Client: How can a binder cover a hydrophobic patch while accommodating the cluster of carboxylates beside it? That is the problem posed by this site on a HAD family hydrolase from Bombilactobacillus.

The target sequence is: MYKNIIFDIDGTLLDTHDAALLGLQKSLWEDYHIKQTLADLEFSFSGTAKDVFNKYQIPQDQEYAFAESVMTNSLTFTDEIKPFAGIEETLEQLQARHVPLIVVTSEDQQEVDAVFKKTSISPYFQQFVTADQVQEHKPAAEPTLAALKKLQATPQDTLYIGDSKNDVGSAHNAQVAFGLATWGANPQDSFPEAEYLLQKPQDILQLVP

The starting minibinder, 74 residues long, is: MTEENKKKVEKLEKLAKKYQKKKKKAKEKGEDSEEVDELKKEIYKLMTEILLEMEFGDALRIAFRIYLQLEAAQ

This is the structural model for those sequences.
Amino acid sequence: MYKNIIFDIDGTLLDTHDAALLGLQKSLWEDYHIKQTLADLEFSFSGTAKDVFNKYQIPQDQEYAFAESVMTNSLTFTDEIKPFAGIEETLEQLQARHVPLIVVTSEDQQEVDAVFKKTSISPYFQQFVTADQVQEHKPAAEPTLAALKKLQATPQDTLYIGDSKNDVGSAHNAQVAFGLATWGANPQDSFPEAEYLLQKPQDILQLVP
Amino acid sequence: MTEENKKKVEKLEKLAKKYQKKKKKAKEKGEDSEEVDELKKEIYKLMTEILLEMEFGDALRIAFRIYLQLEAAQ
């Protein structure tokens, strides 16, 4: 059982899935009058631009312009960037159990203030290790060690939850166990080194008192 | 991520920090800046290039992060 939790932000706490697909949906309609639902577009999220061009028969000489359109339209949906399903409920329960939480992020403090601090889940986090607080970045141990110091925690009492190789690297270099947030990880990546493969945020609750 | 795409992401991060610095200086002087506008255009071009070359979700995750950095400097 772990007494403390370290979280990454992108791909672990925050989900860009719907914002990205809404941009593609809008561009297909505006540029080609092709009407699709978000469910119809699900194939594209873990795919490539070429997969989209092939499916909708986008002419090769229009591919760059269409990609630019998708980029521009997707960026108008930043308000649709949300916590992953189950994250807020899980954080509420962790708080109710008095489990100390901290963020370890590759973002600097200005980015955290501008983006994460404006989300509905930021009040659950009193402490952050940001990129400007460390000299060595993930996968080095330093960000995780800084988090342990802020938590006044031991490596053995702490679980690091993230979605990337850099996350597991930093956790393990600091002797901290790692739980993979499969809901945000690239399904083509393999994490044999992870101590836990978490299928949904609520699975974290089985690992704390 | 390919080594080439990794370099493009690193360049994008550097340009975003340069944009923030130059935008802050222009704002303090109460001036518009052609250099700031050109940085924004270069950033958007590079974001479009990574969308063409990376997995769609990964490219847009990076682009959202960069975009929000630029907006925070407004």
């Amino acid at each position: 059982m772990y007494k403390n939790i370290i979280f990454d932000i992108d791909g672990t706490l925050l989900d860009t899935h719907d914002a990205a697909l809404l941009g593609l949906q809008k561009s297909l309609w505006e540029d080609y009058h092709i009407k699709q639902t978000l469910a119809d577009l699900e194939f594209s999220f873990s795919g490539t631009a070429k997969d989209v061009f092939n499916k909708y028969q986008i002419p090769q000489d229009q591919e760059y312009a269409f990609a630019e359109s998708v980029m521009t339209n997707s960026l108008t949906f930043t308000d649709e960037i949300k916590p992953f399903a189950g994250i807020e409920e899980t954080l509420e329960q962790l708080q109710a159990r008095h489990v100390p939480l901290i963020v370890v992020t590759s973002e600097d403090q200005q980015e955290v203030d501008a983006v994460f601090k404006k989300t509905s889940i930021s009040p659950y986090f009193q402490q952050f290790v940001t990129a400007d607080q460390v000299q060595e970045h993930k996968p080095a141990a330093e960000p995780t060690l800084a988090a342990l110091k802020k938590l006044q925690a031991t490596p053995q009492d702490t679980l690091y939850i993230g979605d990337s190789k850099n996350d597991v690297g930093s956790a393990h270099n600091a002797q901290v166990a790692f739980g993979l947030a499969t809901w945000g990880a690239n399904p083509q990546d393999s994490f044999p080194e992870a101590e836990y493969l978490l299928q949904k945020p609520q699975d974290i609750l089985q690992l704390v008192p | 991520m390919t080594e080439e795409n990794k370099k493009k992401v690193e360049k994008l991060e550097k340009l975003a920090k340069k944009y923030q610095k130059k935008k802050k200086k222009a704002k303090e002087k109460g001036e518009d800046s052609e250099e700031v506008d050109e940085l924004k255009k270069e950033i958007y071009k590079l974001m479009t290039e990574i969308l063409l070359e990376m997995e769609f979700g990964d490219a847009l995750r990076i682009a959202f992060r960069i975009y929000l950095q630029l907006e925070a400097a407004q």

Consultant: All structures and outcomes here are computed, not measured. The binder lays its second and third helices across the nonpolar surface, with its first helix near the acidic residues. Each mutant is compared with the baseline, the best design so far.

Client: How does swapping binder arginine 65 to threonine affect affinity?

Consultant: No discernible effect is predicted. Arg65 only grazes target Asp10, Glu107 and Glu111. Threonine hydrogen-bonds to Asp10, but binder Glu55 loses its bond to target Asn186, perhaps offsetting that. The swap is not kept.

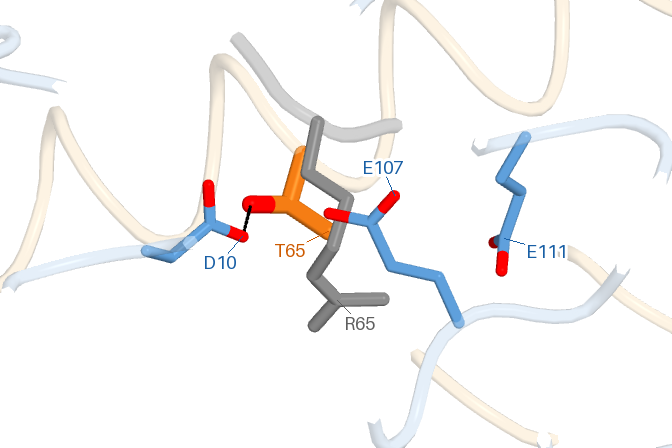
Arginine 65 (gray) to threonine (orange), with target Asp10, Glu107 and Glu111 in blue. Dashes in these pictures mark polar contacts in a single prediction; the text follows the consensus of the predictions, so the two can differ.

Client: Does the tyrosine 67 to phenylalanine mutant still hold the target as well?

Consultant: Yes, just as well, in the model. Both rings rest against target Leu75 and Thr78, suggesting the hydroxyl adds little. The baseline keeps tyrosine.

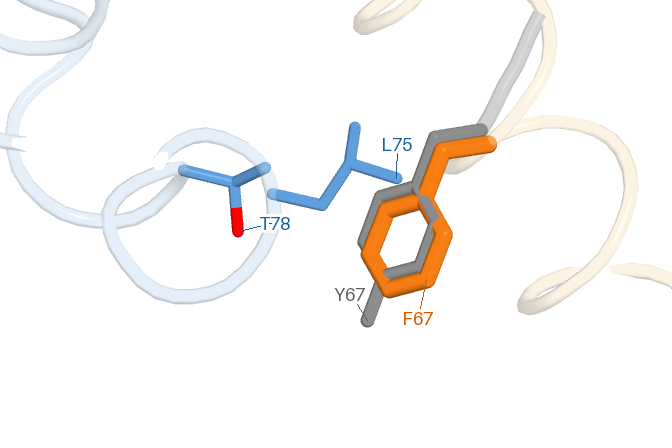
Tyrosine 67 to phenylalanine, beside target Leu75 and Thr78.

Client: Do lysine 45 to phenylalanine, phenylalanine 56 to leucine and phenylalanine 64 to valine together tighten or loosen the complex?

Consultant: They loosen the modelled complex greatly and are dropped. Binder Phe56 nestles among target Ala20, Leu24, Ser44, Phe45 and Val70; of these, leucine keeps only Ser44. Valine gives up nearly all of binder Phe64's broad packing. Those losses probably outweigh the new ring's contact with target Tyr64, though no swap is isolated.

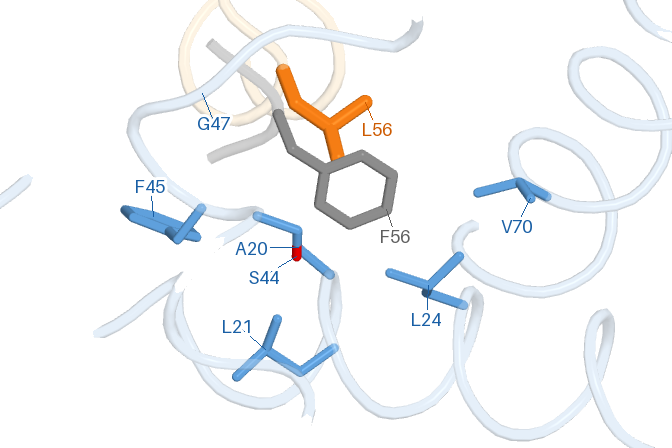
Phenylalanine 56 to leucine, with target Ala20, Leu24, Ser44, Phe45 and Val70.

Client: Characterise the binding outcome of leucine 51 to alanine.

Consultant: Predicted binding is impaired, so leucine stays. From the second helix it presses against target Ala67, Val70 and Met71. Alanine scarcely reaches the target, and its methyl group likely leaves hydrophobic space unfilled.

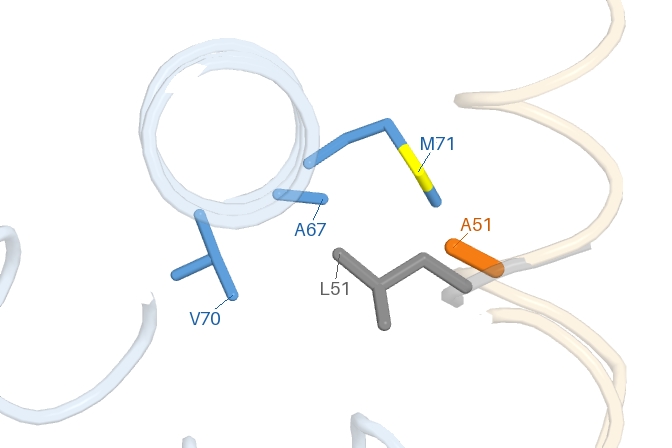
Leucine 51 to alanine, facing target Ala67, Val70 and Met71.

Client: How would you rate arginine 65 to isoleucine?

Consultant: Most likely neutral, by the prediction. Isoleucine replaces arginine's glancing contacts with packing against target Glu111, but offers that carboxylate no polar partner. The baseline stands.

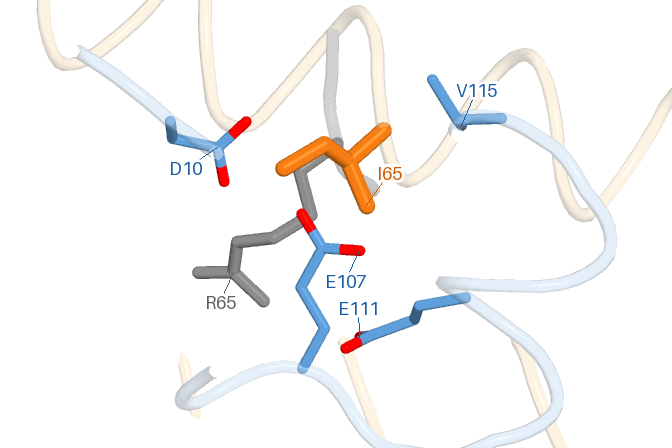
Arginine 65 to isoleucine, near target Asp10, Glu107, Glu111 and Val115.

Client: Evaluate the effect of glutamate 13 to lysine on affinity.

Consultant: Predicted affinity increases, and this becomes the baseline. Glu13, on the binder's first helix, has no steady contact, whereas lysine forms a salt bridge with target Glu111 and a hydrogen bond to the Ser106 backbone. Binder Arg65 also gains bridges to target Asp10 and Glu107, while binder Gln69 lets go of Glu111. Reversing the charge plausibly suits this acidic neighbourhood.

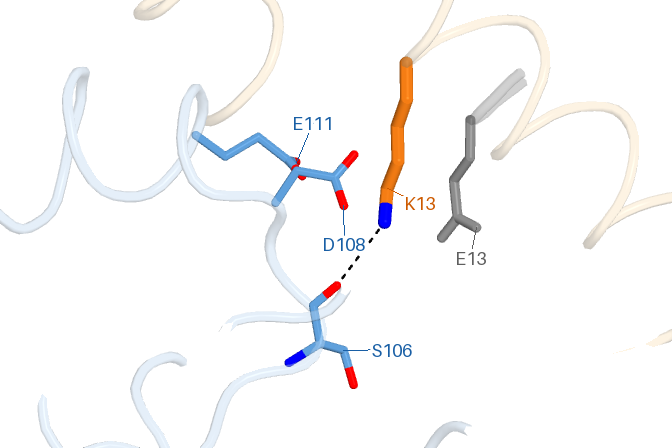
Glutamate 13 to lysine, with target Ser106, Asp108 and Glu111.

Client: With phenylalanine 56 to valine, phenylalanine 64 to leucine and tyrosine 67 to leucine, does the binder hold on as well?

Consultant: No, it is predicted to hold less well, so the rings stay. Val56 lacks the old contacts with target Ala20, Leu24, Phe45 and Val70, meeting Thr48 and Ala49 instead. Binder Leu64 loses target Thr16 and Leu75, and binder Leu67 trades target Thr78 for Ser74. As a group, these smaller side chains seem to fill the surface less fully.

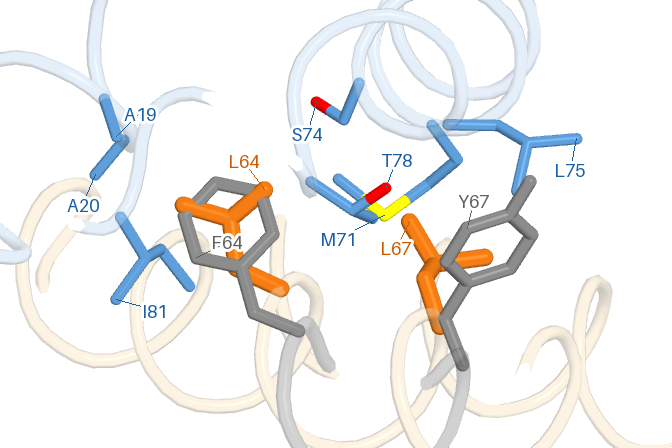
Phenylalanine 64 to leucine and tyrosine 67 to leucine, with target Ala19, Ala20, Ser74, Leu75 and Thr78.

Client: Is the complex tighter or looser with lysine 13 to methionine, phenylalanine 56 to tryptophan and glycine 57 to valine?

Consultant: Much looser in the model, and none is kept. Methionine forfeits the bridge to target Glu111. Tryptophan sits against target Thr48 and Ala49, away from Ala20 and Leu24, perhaps because it is too bulky. Valine touches target Phe45 but loses glycine's backbone hydrogen bond to it. Any of these could contribute.

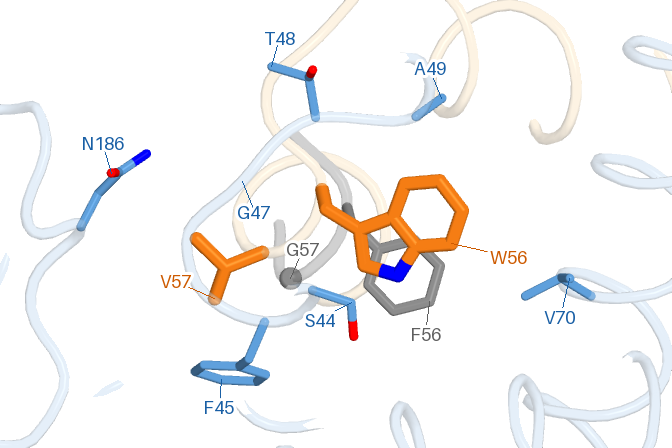
Phenylalanine 56 to tryptophan and glycine 57 to valine, with target Phe45, Gly47, Thr48, Ala49 and Asn186.

Client: What is the binding outcome of glutamate 55 to glutamine?

Consultant: Computed binding is unchanged, and glutamate remains. In the baseline this loop residue only skims the target. Glutamine hydrogen-bonds to the backbone of target Ser46, which may merely replace a bond to water.

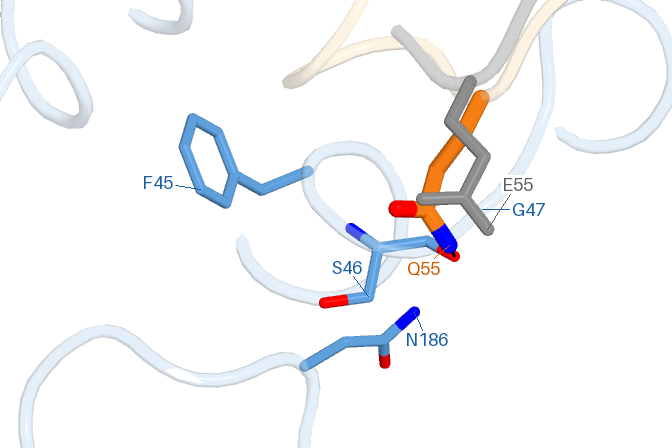
Glutamate 55 to glutamine, near target Ser46, Gly47 and Asn186.

Client: Rate the combination of glutamate 55 to asparagine, phenylalanine 64 to tryptophan and tyrosine 67 to asparagine.

Consultant: Very harmful, most likely, so the prediction leaves the baseline in place. Binder Asn55 gains hydrogen bonds to the target backbone at Ser46 and Gly47. However, tryptophan loses target Ala20, and binder Asn67 loses target Thr78. Disturbed nonpolar packing is a plausible cause, but the blame cannot be divided.

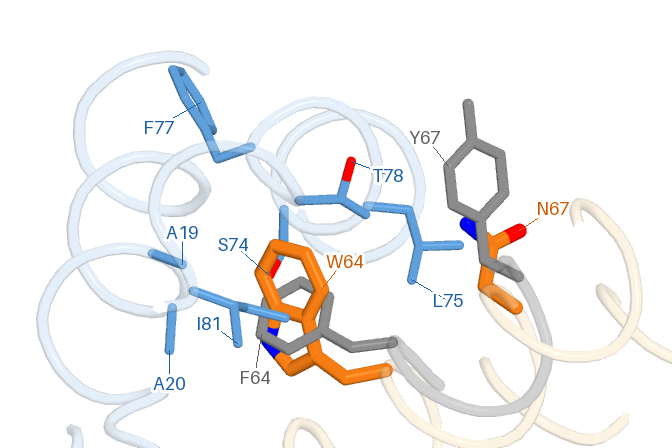
Phenylalanine 64 to tryptophan and tyrosine 67 to asparagine, with target Ala20, Leu75, Thr78 and Ile81.

Client: What does lysine 13 to tyrosine do to affinity?

Consultant: Predicted affinity decreases, so lysine is retained. Tyrosine finds no steady partner, giving up target Ser106 and Glu111, and binder Arg65 loses a bridge to Glu111 too. This single swap supports the idea that positive charge matters at 13.

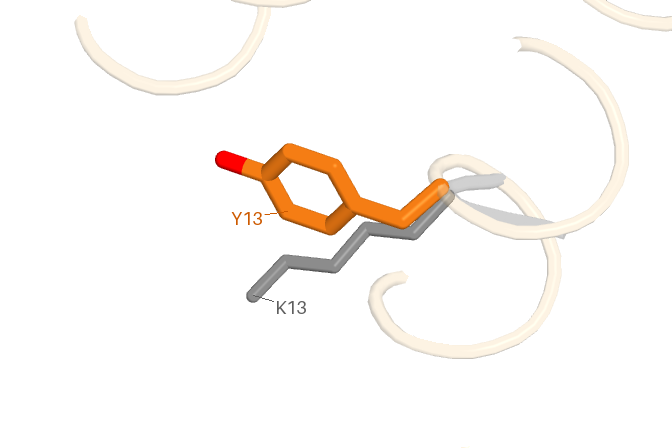
Lysine 13 to tyrosine, with the old binder laid onto the new pose and no target residue close enough to draw.

Client: Does a mutant with tyrosine 44 to phenylalanine, threonine 48 to valine and leucine 60 to methionine hold on as well as before?

Consultant: Yes, and even better in the model, making it the new baseline. Position 44 shifts from target Leu75 to Glu68 and Met71. Valine keeps threonine's contacts with target Tyr64, Ala67 and Glu68 and adds Met71. Methionine, like leucine, meets target Ala20, Met71 and Ser74. Shedding two hydroxyls may suit this greasy patch, but the credit belongs to the set.

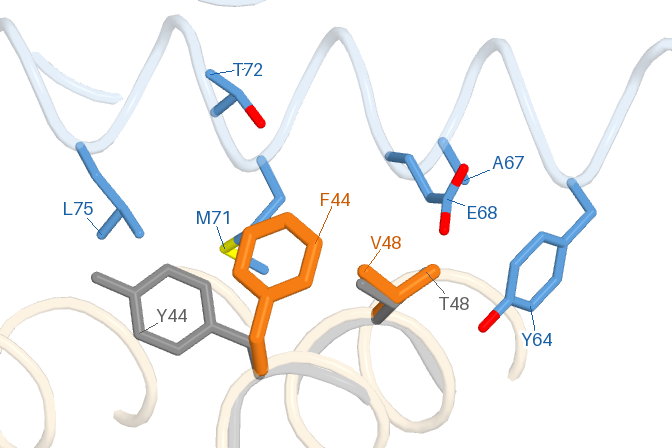
Threonine 48 to valine and tyrosine 44 to phenylalanine, with target Tyr64, Ala67, Glu68, Met71 and Leu75.

Client: Do arginine 61 to glutamine, arginine 65 to threonine and glutamine 69 to methionine tighten or loosen things?

Consultant: Neither; modelled binding is about the same, and the baseline holds. The arginines' salt bridges to target Asp163, Asp10 and Glu111 disappear. In exchange, glutamine hydrogen-bonds to Asp10, and position 69 moves from target Gln110 onto Glu111 and Ala114. The changes may balance, or those bridges may contribute little.

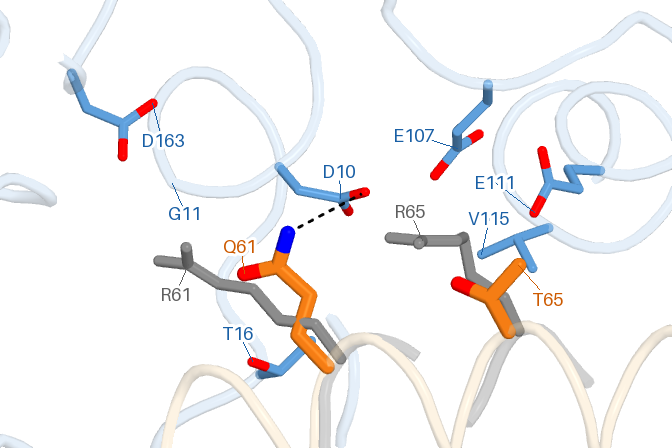
Arginine 61 to glutamine and arginine 65 to threonine, with target Asp10, Glu111, Val115 and Asp163.

Client: Evaluate lysine 40 to alanine for its effect on affinity.

Consultant: The prediction shows no discernible effect. Neither side chain makes steady contact with the target from this second-helix position, and the swap is not carried forward.

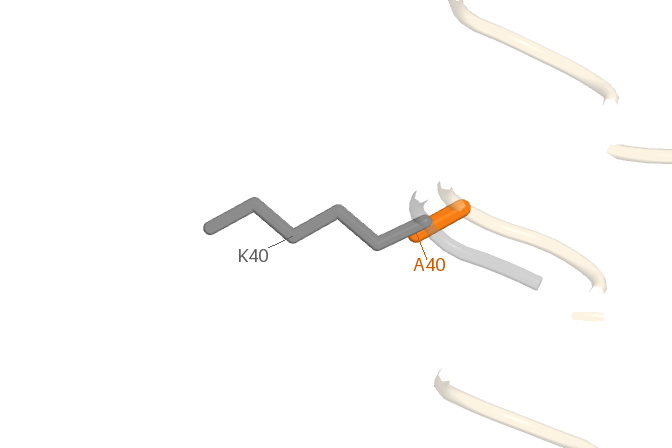
Lysine 40 to alanine, with no target residue near enough to show.

Client: How do you rate valine 48 to lysine, leucine 51 to tryptophan and arginine 61 to histidine?

Consultant: Most likely very harmful to predicted binding, so they are discarded. Lysine bridges to target Glu68 but abandons Tyr64, Ala67 and Met71. Tryptophan also loses Met71, as do binder Phe44 and Met47. Histidine trades the bridge to target Asp163 for a hydrogen bond to Thr16. Uncovering Met71 may be the main cost, though no single swap can be blamed.

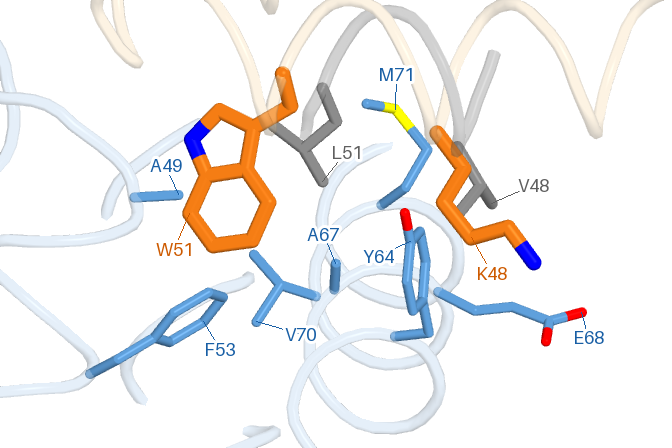
Leucine 51 to tryptophan and valine 48 to lysine, with target Phe53, Tyr64, Ala67, Glu68 and Met71.

Client: Which design comes out best overall?

Consultant: The one combining glutamate 13 to lysine, tyrosine 44 to phenylalanine, threonine 48 to valine and leucine 60 to methionine. It is predicted to bind far better than the start, with a confidently modelled interface.

Its sequence is: MTEENKKKVEKLKKLAKKYQKKKKKAKEKGEDSEEVDELKKEIFKLMVEILLEMEFGDAMRIAFRIYLQLEAAQ

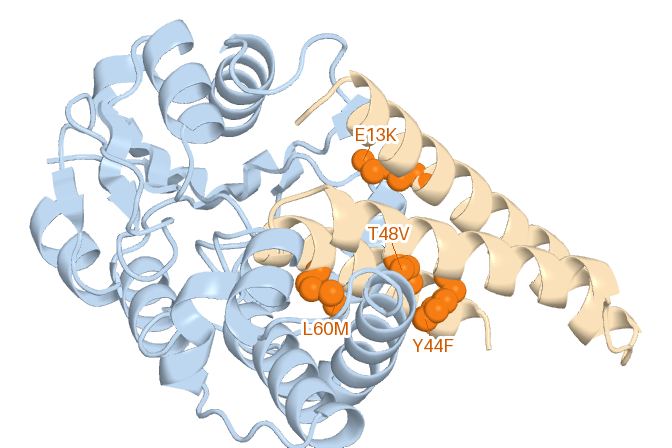
The final complex, with the target pale blue, the binder pale orange and side chains that differ from the start as orange spheres.

Client: So what does this target want from a binder?

Consultant: The predictions favor a closely fitted hydrophobic centre. Binder Phe44, Met47, Val48, Leu51 and Met60 gather around target Met71, while binder Phe56 and Phe64 spread over the neighbouring surface. Every mutant replacing either of these last two rings fares worse, though always alongside other swaps. The backbones of binder Phe56 and Gly57 hydrogen-bond to target Gly47 and Phe45, an arrangement that appears worth preserving.

At the acidic edge, the predictions favor lysine at binder position 13, facing target Glu111. Binder positions 40, 55 and 65 are more forgiving, and either tyrosine or phenylalanine serves at 67. They argue against shrinking binder Leu51 or removing the positive charge at 13 and, more tentatively, against resizing the rings at 56 and 64 or forcing charge and bulk into the patch around target Met71.